Designing a nanobody against a Peronosporaceae Longin domain-containing protein

The target is a Longin domain-containing protein from Peronosporaceae: MSIFYCVVANSHCPLAEHSNGGDKSMNEFAQKLLKKLNLAEDAVESMDFDGKTYSYRVDNEVAYVCVTNAAFGKSSAALFLKHINQLFDNQFGIRGKATKLKLDMNRDFAPTLKKQMVSLERQ

The starting nanobody, numbered sequentially along its chain, is: QVQLAESGGGLVQPGGSLRLSCSASGGSAELFYMGWYRQAPGKQRELVASILLSTGGRTNYADSVKGRFTISRDNVEKRVYLEMNNLKPEDTAVYYCNAESMFDDYWGQGTQVTVSS

The two are predicted to dock like this:
Amino acid sequence: MSIFYCVVANSHCPLAEHSNGGDKSMNEFAQKLLKKLNLAEDAVESMDFDGKTYSYRVDNEVAYVCVTNAAFGKSSAALFLKHINQLFDNQFGIRGKATKLKLDMNRDFAPTLKKQMVSLERQ
Amino acid sequence: QVQLAESGGGLVQPGGSLRLSCSASGGSAELFYMGWYRQAPGKQRELVASILLSTGGRTNYADSVKGRFTISRDNVEKRVYLEMNNLKPEDTAVYYCNAESMFDDYWGQGTQVTVSS
């Protein structure tokens, strides 16, 4: 069970990301998917594409996307993204929605993403 | 390699309805997004409606068509529809089907919709 990639974005740009190894094509498709989302509408959904599961959560104009294998499970991915959402909001508040600077929060939040992604691989 | 074919355009009076259809055929590329765009003479092509080919089938609409147009898909036959109700003269345009894969964009040749008395 693996989480390969996670990215947080607002309506302007990606804000923070972490890749847990693997093929860059997953990162690229997650970015293409982000460009098609309407962040004005809250959502919790998933898409199977090219042998991976792309799960996304939209909350208050911020999107949270992760890429997993099928064994991880869509319900588990949704719970992971809910937890990332809570951590992100606690740390950045409304700044996450407003910034227009690409990867503005990456230095501060990528370690948190890494920690959470690694801790769930044992389950 | 993927080919898109539109149908269902035509001439209709204001307040009328049309249903556009777009089928995708050929190629091996996995599609994740399909949509309808339109272009009136002298204007730029604009998004009308789109659908993600996800389990939820999440849709998006231009503000000018919300409540009047509906995009839907047929999961069995790589096909999307645009149901257009309460048509207005400002909806007059060439309507293009669009689909995307990981690496490529695909466009149909367009179908004319004319809303006139």

All structures and binding effects described here are computed predictions, not measurements.

1. Is predicted binding preserved, improved or reduced following p.Glu30Lys in CDR1? Preserved, so the starting design remains the template, the best design so far. The binder's Glu30 rests against target Phe49 and hydrogen-bonds to the backbone of target Asp50, close to that residue's negative charge. Lysine keeps the Phe49 contact but loses both the bond and the repulsion, changes that may cancel.

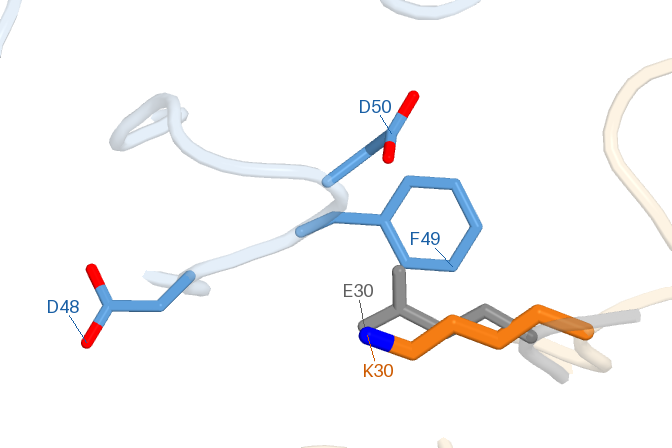
Close-up of p.Glu30Lys near target Asp48, Phe49 and Asp50, with the old side chain gray, the new one orange and target residues blue. Throughout, dashed lines are the polar contacts of just the one model drawn; some don't hold up in repeat predictions, and the text doesn't count them.

2. What does p.Leu52Tyr in CDR2 do to predicted binding? It impairs it severely, and leucine stays. The binder's Leu52 nestles against target Leu33, Lys36 and Met47, where a helix meets a strand. With tyrosine, no reliable bound arrangement emerges. A long ring with a polar tip may not fit this largely greasy space.

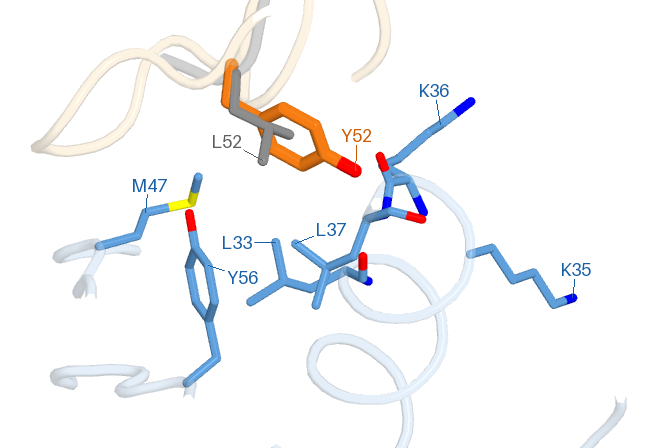
The p.Leu52Tyr variant laid onto the earlier design's pose, near target Leu33, Lys36 and Met47.

3. Is it correct to say that p.Phe103Tyr in CDR3 outperforms the template in predicted binding? Yes, and this variant becomes the template. The binder's Phe103 has no consistent contact with the target, while tyrosine just grazes target Ser25 and Glu28. An added hydroxyl may suit these polar neighbours, but such faint contacts do not really explain the gain.

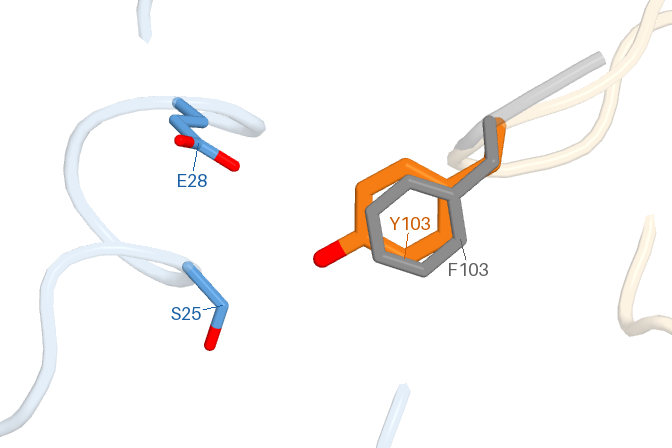
Close-up of p.Phe103Tyr with target Ser25 and Glu28.

4. What would you expect p.Glu30Met in CDR1 to do to binding strength, if anything? Probably weaken it, so the mutation is dropped. Methionine still leans on target Phe49 but lacks glutamate's hydrogen bond to the target's Asp50 backbone. The binder's Arg58 also loses its bonds to the target backbone. Lysine gave up the Asp50 bond without penalty, so that loss alone is an unlikely cause.

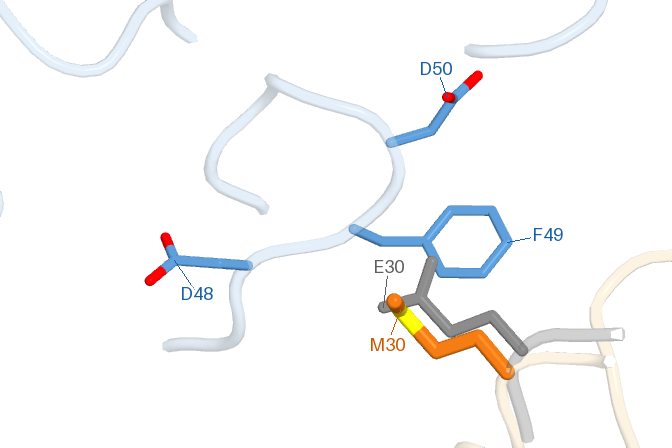
Close-up of p.Glu30Met with target Asp48, Phe49 and Asp50.

5. Following p.Glu30Phe at the same position, is modelled binding preserved, improved or reduced? Reduced, and Glu30 stays. The ring gives up the Asp50 bond and reaches beyond target Phe49 to Phe29 and Met47. Meanwhile, the binder's Phe32 loses its hold on Met47 and Phe49. The new ring seems to compete with a neighbour for the same surface, so extra contact at one position need not help the whole.

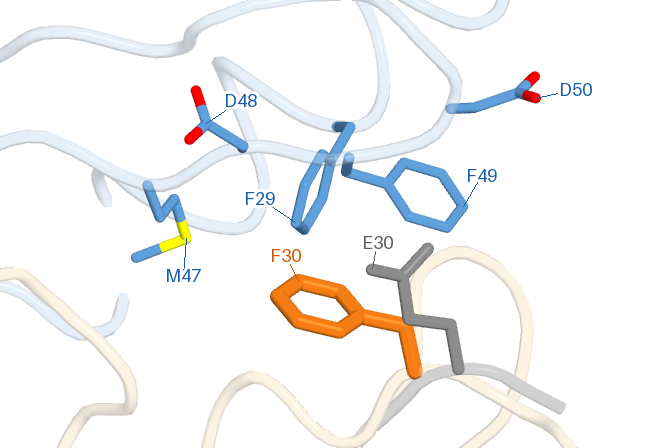
Close-up of p.Glu30Phe with target Phe29, Met47, Phe49 and Asp50.

6. How does p.Arg58Lys in CDR2 affect predicted binding? It impairs it, and the template stands. The binder's Arg58 lies against target Glu41 and hydrogen-bonds to the backbone of Asn38 and Glu41 in a target loop. Lysine loses those bonds and only brushes target Asp42, Ala43 and Tyr56. The charge is unchanged, which suggests that hydrogen-bond geometry matters more here.

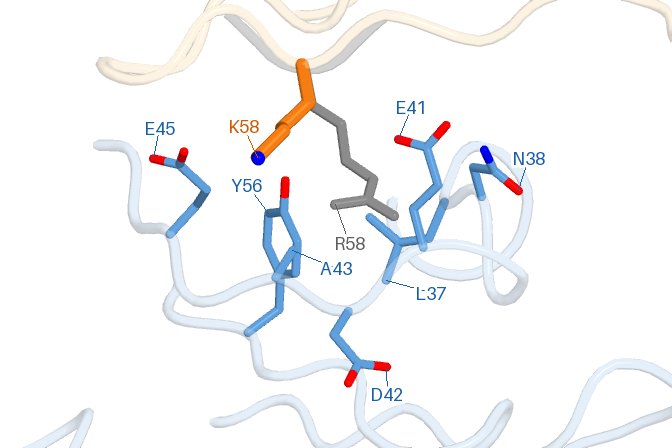
Close-up of p.Arg58Lys with target Asn38, Glu41, Asp42, Ala43 and Tyr56.

7. Is p.Gly57Ser in CDR2 predicted to outperform the template? No, it underperforms and is set aside. Both glycine and serine make only glancing contact with target Glu45, but the surrounding loop rearranges. The binder's Thr55 and Gly56 gain hydrogen bonds to Glu45, while its Ser54 loses one and slips off target Met47. Glycine's flexibility may help this version of the loop settle.

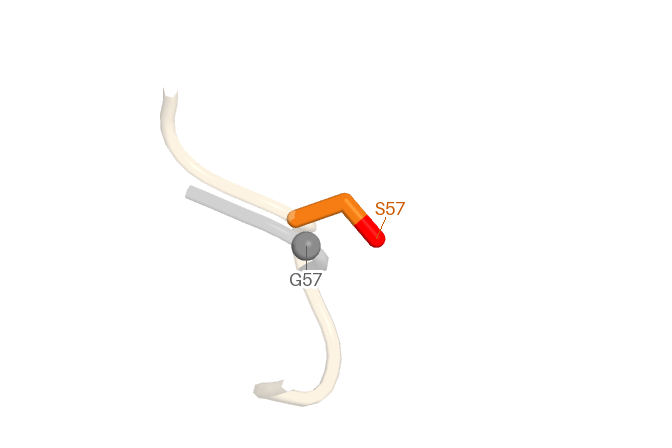
Close-up of p.Gly57Ser, with no target residue near enough to be drawn.

8. What, if anything, would you expect from p.Tyr33Phe in CDR1? Probably nothing: predicted binding is about the same, and the template keeps tyrosine. Either ring at binder position 33 lies against Lys36 on the target's helix. The ring appears to supply the contact, with little help from the hydroxyl.

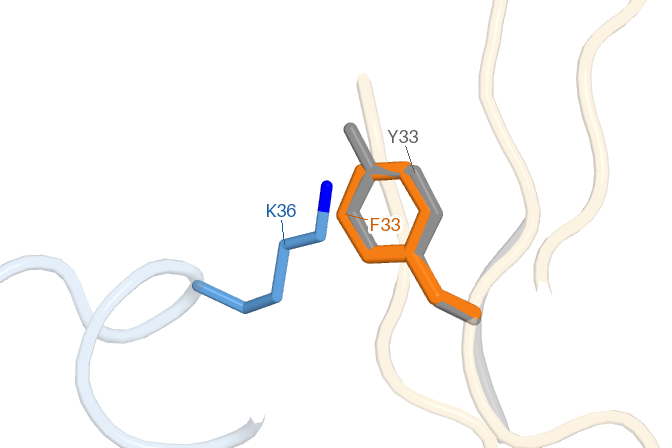
Close-up of p.Tyr33Phe with target Lys36.

9. Does p.Met102Ala in CDR3 preserve, improve or reduce computed binding? It reduces it, so methionine is retained. The binder's Met102 spans target Ser25, Glu28, Phe29 and Phe49. Alanine still meets the aromatic rings but no longer reaches Ser25 or Glu28. A long, flexible side chain probably fills this stretch beside the helix better than a methyl group can.

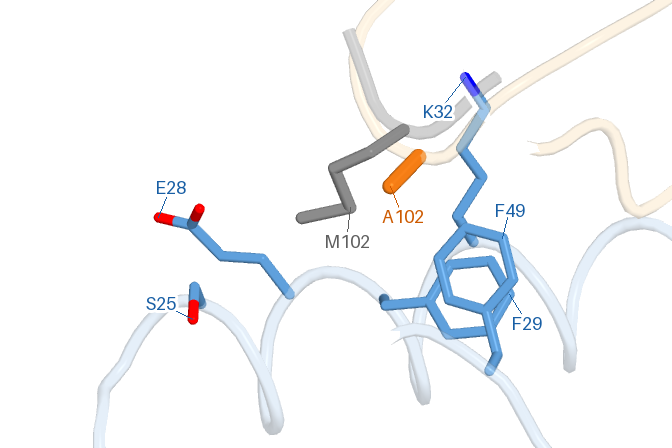
Close-up of p.Met102Ala with target Ser25, Glu28, Phe29 and Phe49.

10. What does p.Arg58Gln in CDR2 do to modelled binding? It enhances it, and the mutation joins Tyr103 in the template. Glutamine keeps arginine's hydrogen bonds to the backbone of target Asn38 and Glu41, while resting on Asn38 instead of Glu41. The binder's backbone at positions 57 and 58 now also bonds to target Glu45. A shorter, neutral hydrogen-bond donor may let CDR2 sit closer to the target's strand.

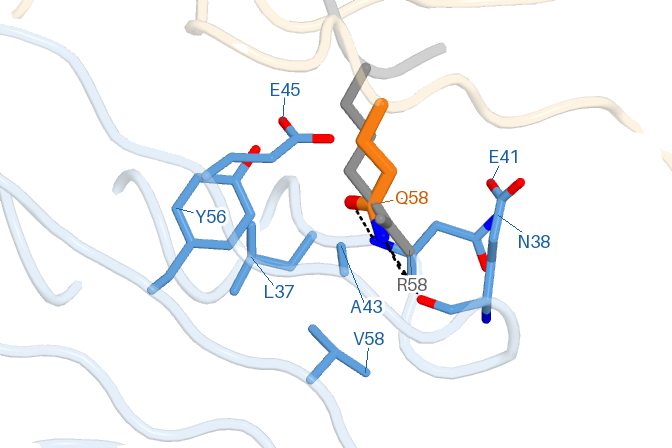
Close-up of p.Arg58Gln with target Asn38, Glu41 and Glu45.

11. Would it be correct to say that p.Gln58Asp beats the new template in predicted binding? No, it falls far short, and glutamine stays. Aspartate loses the bonds to target Asn38, Glu41 and Glu45, and instead touches and hydrogen-bonds to target Tyr56. Its carboxylate cannot donate hydrogen bonds as the amide does, and it sits near the like charge of Glu45. Both features probably contribute.

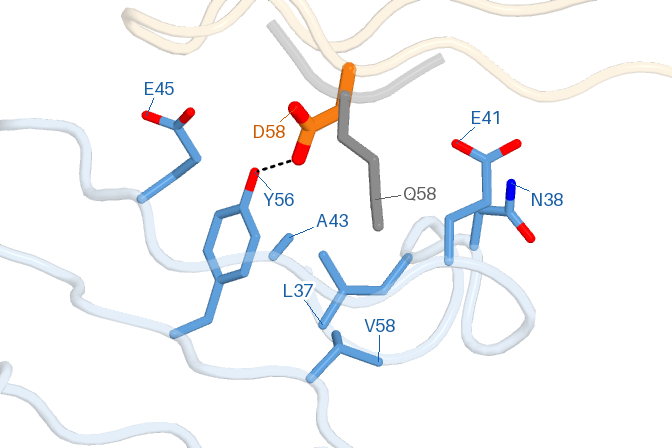
Close-up of p.Gln58Asp with target Asn38, Glu41, Glu45 and Tyr56.

12. What would you expect p.Gly57Ser to do to binding now that the binder carries Gln58? Probably nothing, and glycine is kept. The backbone hydrogen bond from binder Gly57 to target Glu45 gives way to a faint touch, with no clear predicted cost. The same mutation hurt beside Arg58, so its effect seems to depend on the rest of the loop.

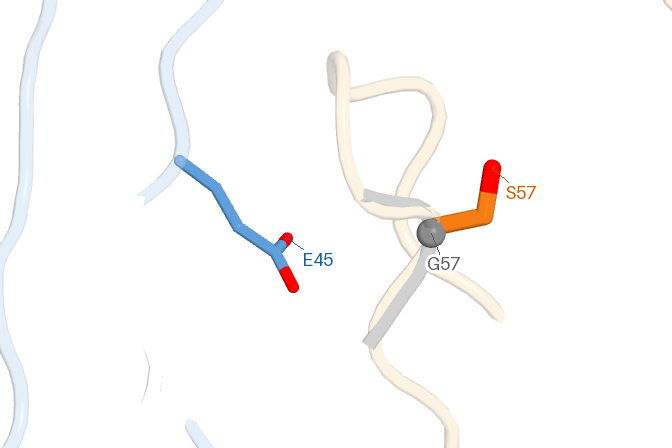
Close-up of p.Gly57Ser with target Glu45.

13. Is predicted binding preserved, improved or reduced by p.Glu100Leu in CDR3? Reduced, leaving the template unchanged. The binder's Glu100 forms salt bridges with Lys32 and Lys36, a turn apart on the target's helix. Leucine touches both but cannot pair with their charges, and binder Ser54 also loses hydrogen bonds. This positive patch appears to favor an acidic partner.

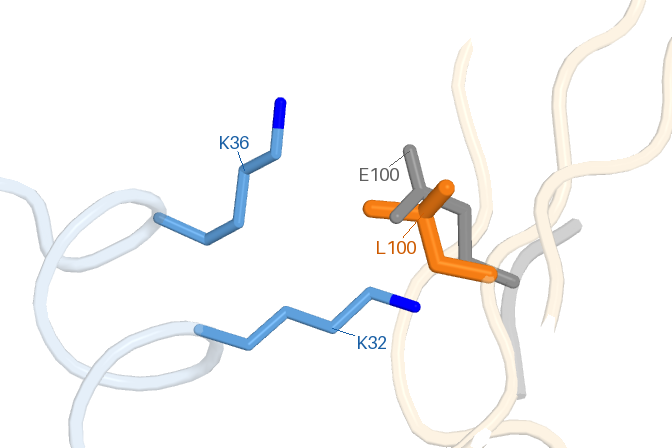
Close-up of p.Glu100Leu with target Lys32 and Lys36.

14. What effect does p.Phe32Leu in CDR1 have on computed binding? It impairs it greatly, and phenylalanine stays. The binder's Phe32 sits among target Phe29, Lys32, Leu33, Lys36 and Met47. Leucine no longer reaches Leu33 or Lys36, and the binder's Leu52 also parts from Leu33. Being hydrophobic is apparently not enough: the site seems to need a broad, flat ring.

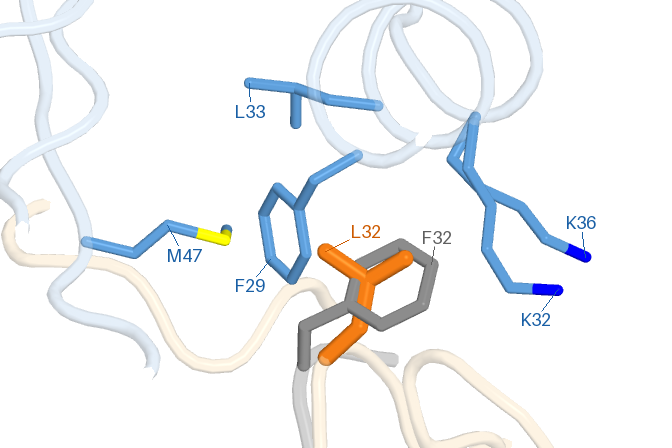
Close-up of p.Phe32Leu with target Phe29, Lys32, Leu33, Lys36 and Met47.

15. Does p.Ser54Thr in CDR2 outperform the template in modelled binding? No, it underperforms, so serine remains. The binder's Ser54 hydrogen-bonds to target Glu45 and Tyr56 and lies against Met47 and Tyr56. Threonine adds packing against target Glu45 and Ser46 but loses the Tyr56 bond. Its extra methyl group may crowd the strand and shift the hydroxyl.

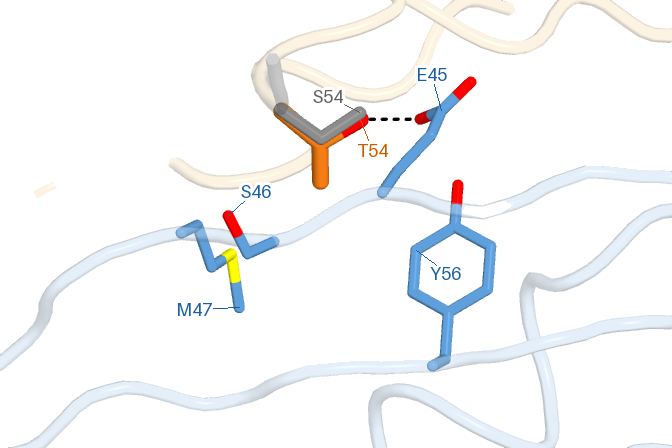
Close-up of p.Ser54Thr with target Glu45, Ser46, Met47 and Tyr56.

16. What would you expect p.Gly56Leu in CDR2 to do to binding strength? Probably strengthen it, and this variant becomes the template. The binder's Gly56 scarcely meets target Glu45, whereas leucine lies against it, and the backbones of binder Leu56 and Thr55 both hydrogen-bond to it. Farther away, binder Tyr103 gains a bond to target Asp50. Leucine may steady CDR2 along the strand, outweighing some lost packing at binder Phe32 and Leu52.

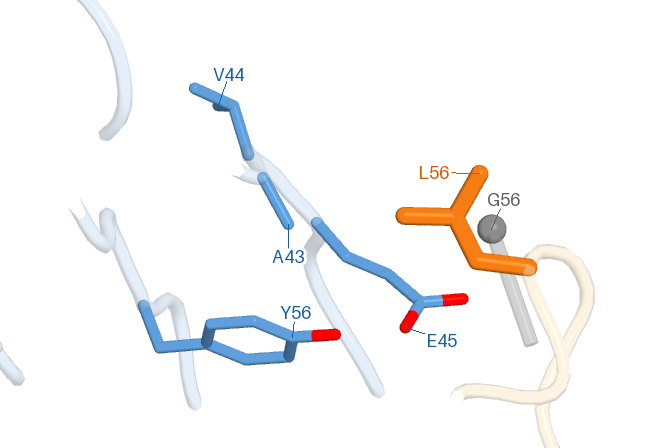
Close-up of p.Gly56Leu with target Ala43, Val44, Glu45 and Tyr56.

17. Is modelled binding preserved, improved or reduced following p.Glu30Arg in CDR1? Preserved, and the template keeps glutamate. Arginine retains the contact with target Phe49 and adds a hydrogen bond to the backbone of target Asp48, without clear benefit. Taken with lysine, methionine and phenylalanine, this suggests a partly exposed position that accepts either charge more readily than a hydrophobic group.

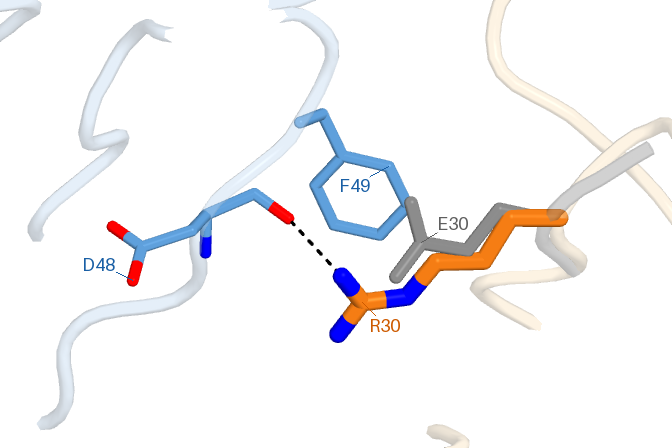
Close-up of p.Glu30Arg with target Asp48 and Phe49.

18. What does p.Phe32Ser in CDR1 do to predicted binding? It impairs it severely and is not kept. In this template, the binder's Phe32 contacts target Phe29, Lys32, Leu33, Lys36 and Phe49. With serine, the complex has no dependable predicted pose. As with leucine, removing the ring probably leaves a central hydrophobic site underfilled.

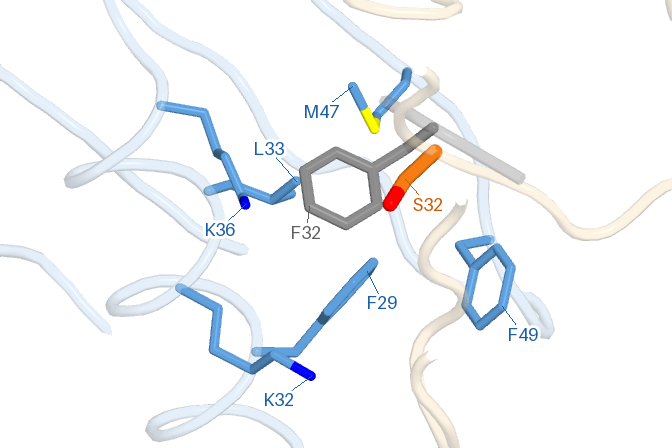
Close-up of p.Phe32Ser with target Phe29, Lys32, Leu33, Lys36, Met47 and Phe49.

The best design overall is the template from round 16, which combines p.Gly56Leu, p.Arg58Gln and p.Phe103Tyr. It is predicted to bind far better than the starting nanobody, with a confidently modelled interface.

Its sequence is: QVQLAESGGGLVQPGGSLRLSCSASGGSAELFYMGWYRQAPGKQRELVASILLSTLGQTNYADSVKGRFTISRDNVEKRVYLEMNNLKPEDTAVYYCNAESMYDDYWGQGTQVTVSS

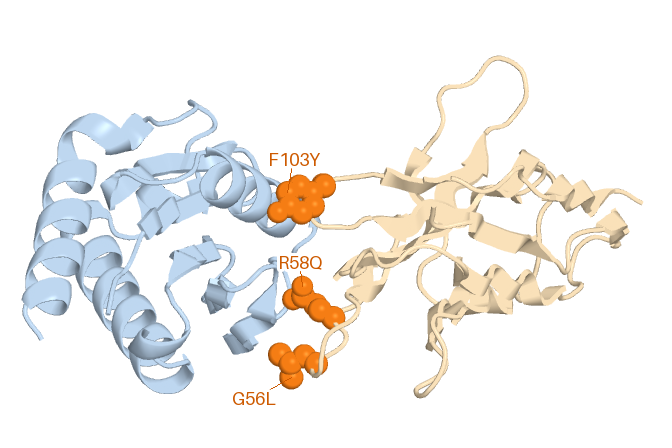
The whole final complex, with the target pale blue, the binder pale orange and side chains that differ from the start as orange spheres.

The predictions favor a binder that covers the target's helix and the strand beside it. At the centre, they favor an aromatic ring at binder position 32, set among target Phe29, Lys32, Leu33, Lys36 and Phe49. Around it, the binder does best with leucine at 52, a long methionine at 102 and an acid at 100 to pair with target Lys32 and Lys36. Either tested ring serves at binder position 33, while tyrosine is preferred at 103, where it ends up bonding to target Asp50.

Along the strand, the predictions favor a small serine at binder position 54 and leucine at 56, with CDR2 hydrogen-bonding to target Glu45. Neutral glutamine at 58 suits the target's loop around Asn38, and glycine is the safer choice at 57.

The changes to avoid most, by these predictions, are a smaller side chain at binder position 32, tyrosine at 52 and aspartate at 58. Hydrophobic replacements at 30 or 100, threonine at 54, lysine at 58 and alanine at 102 are also disfavored.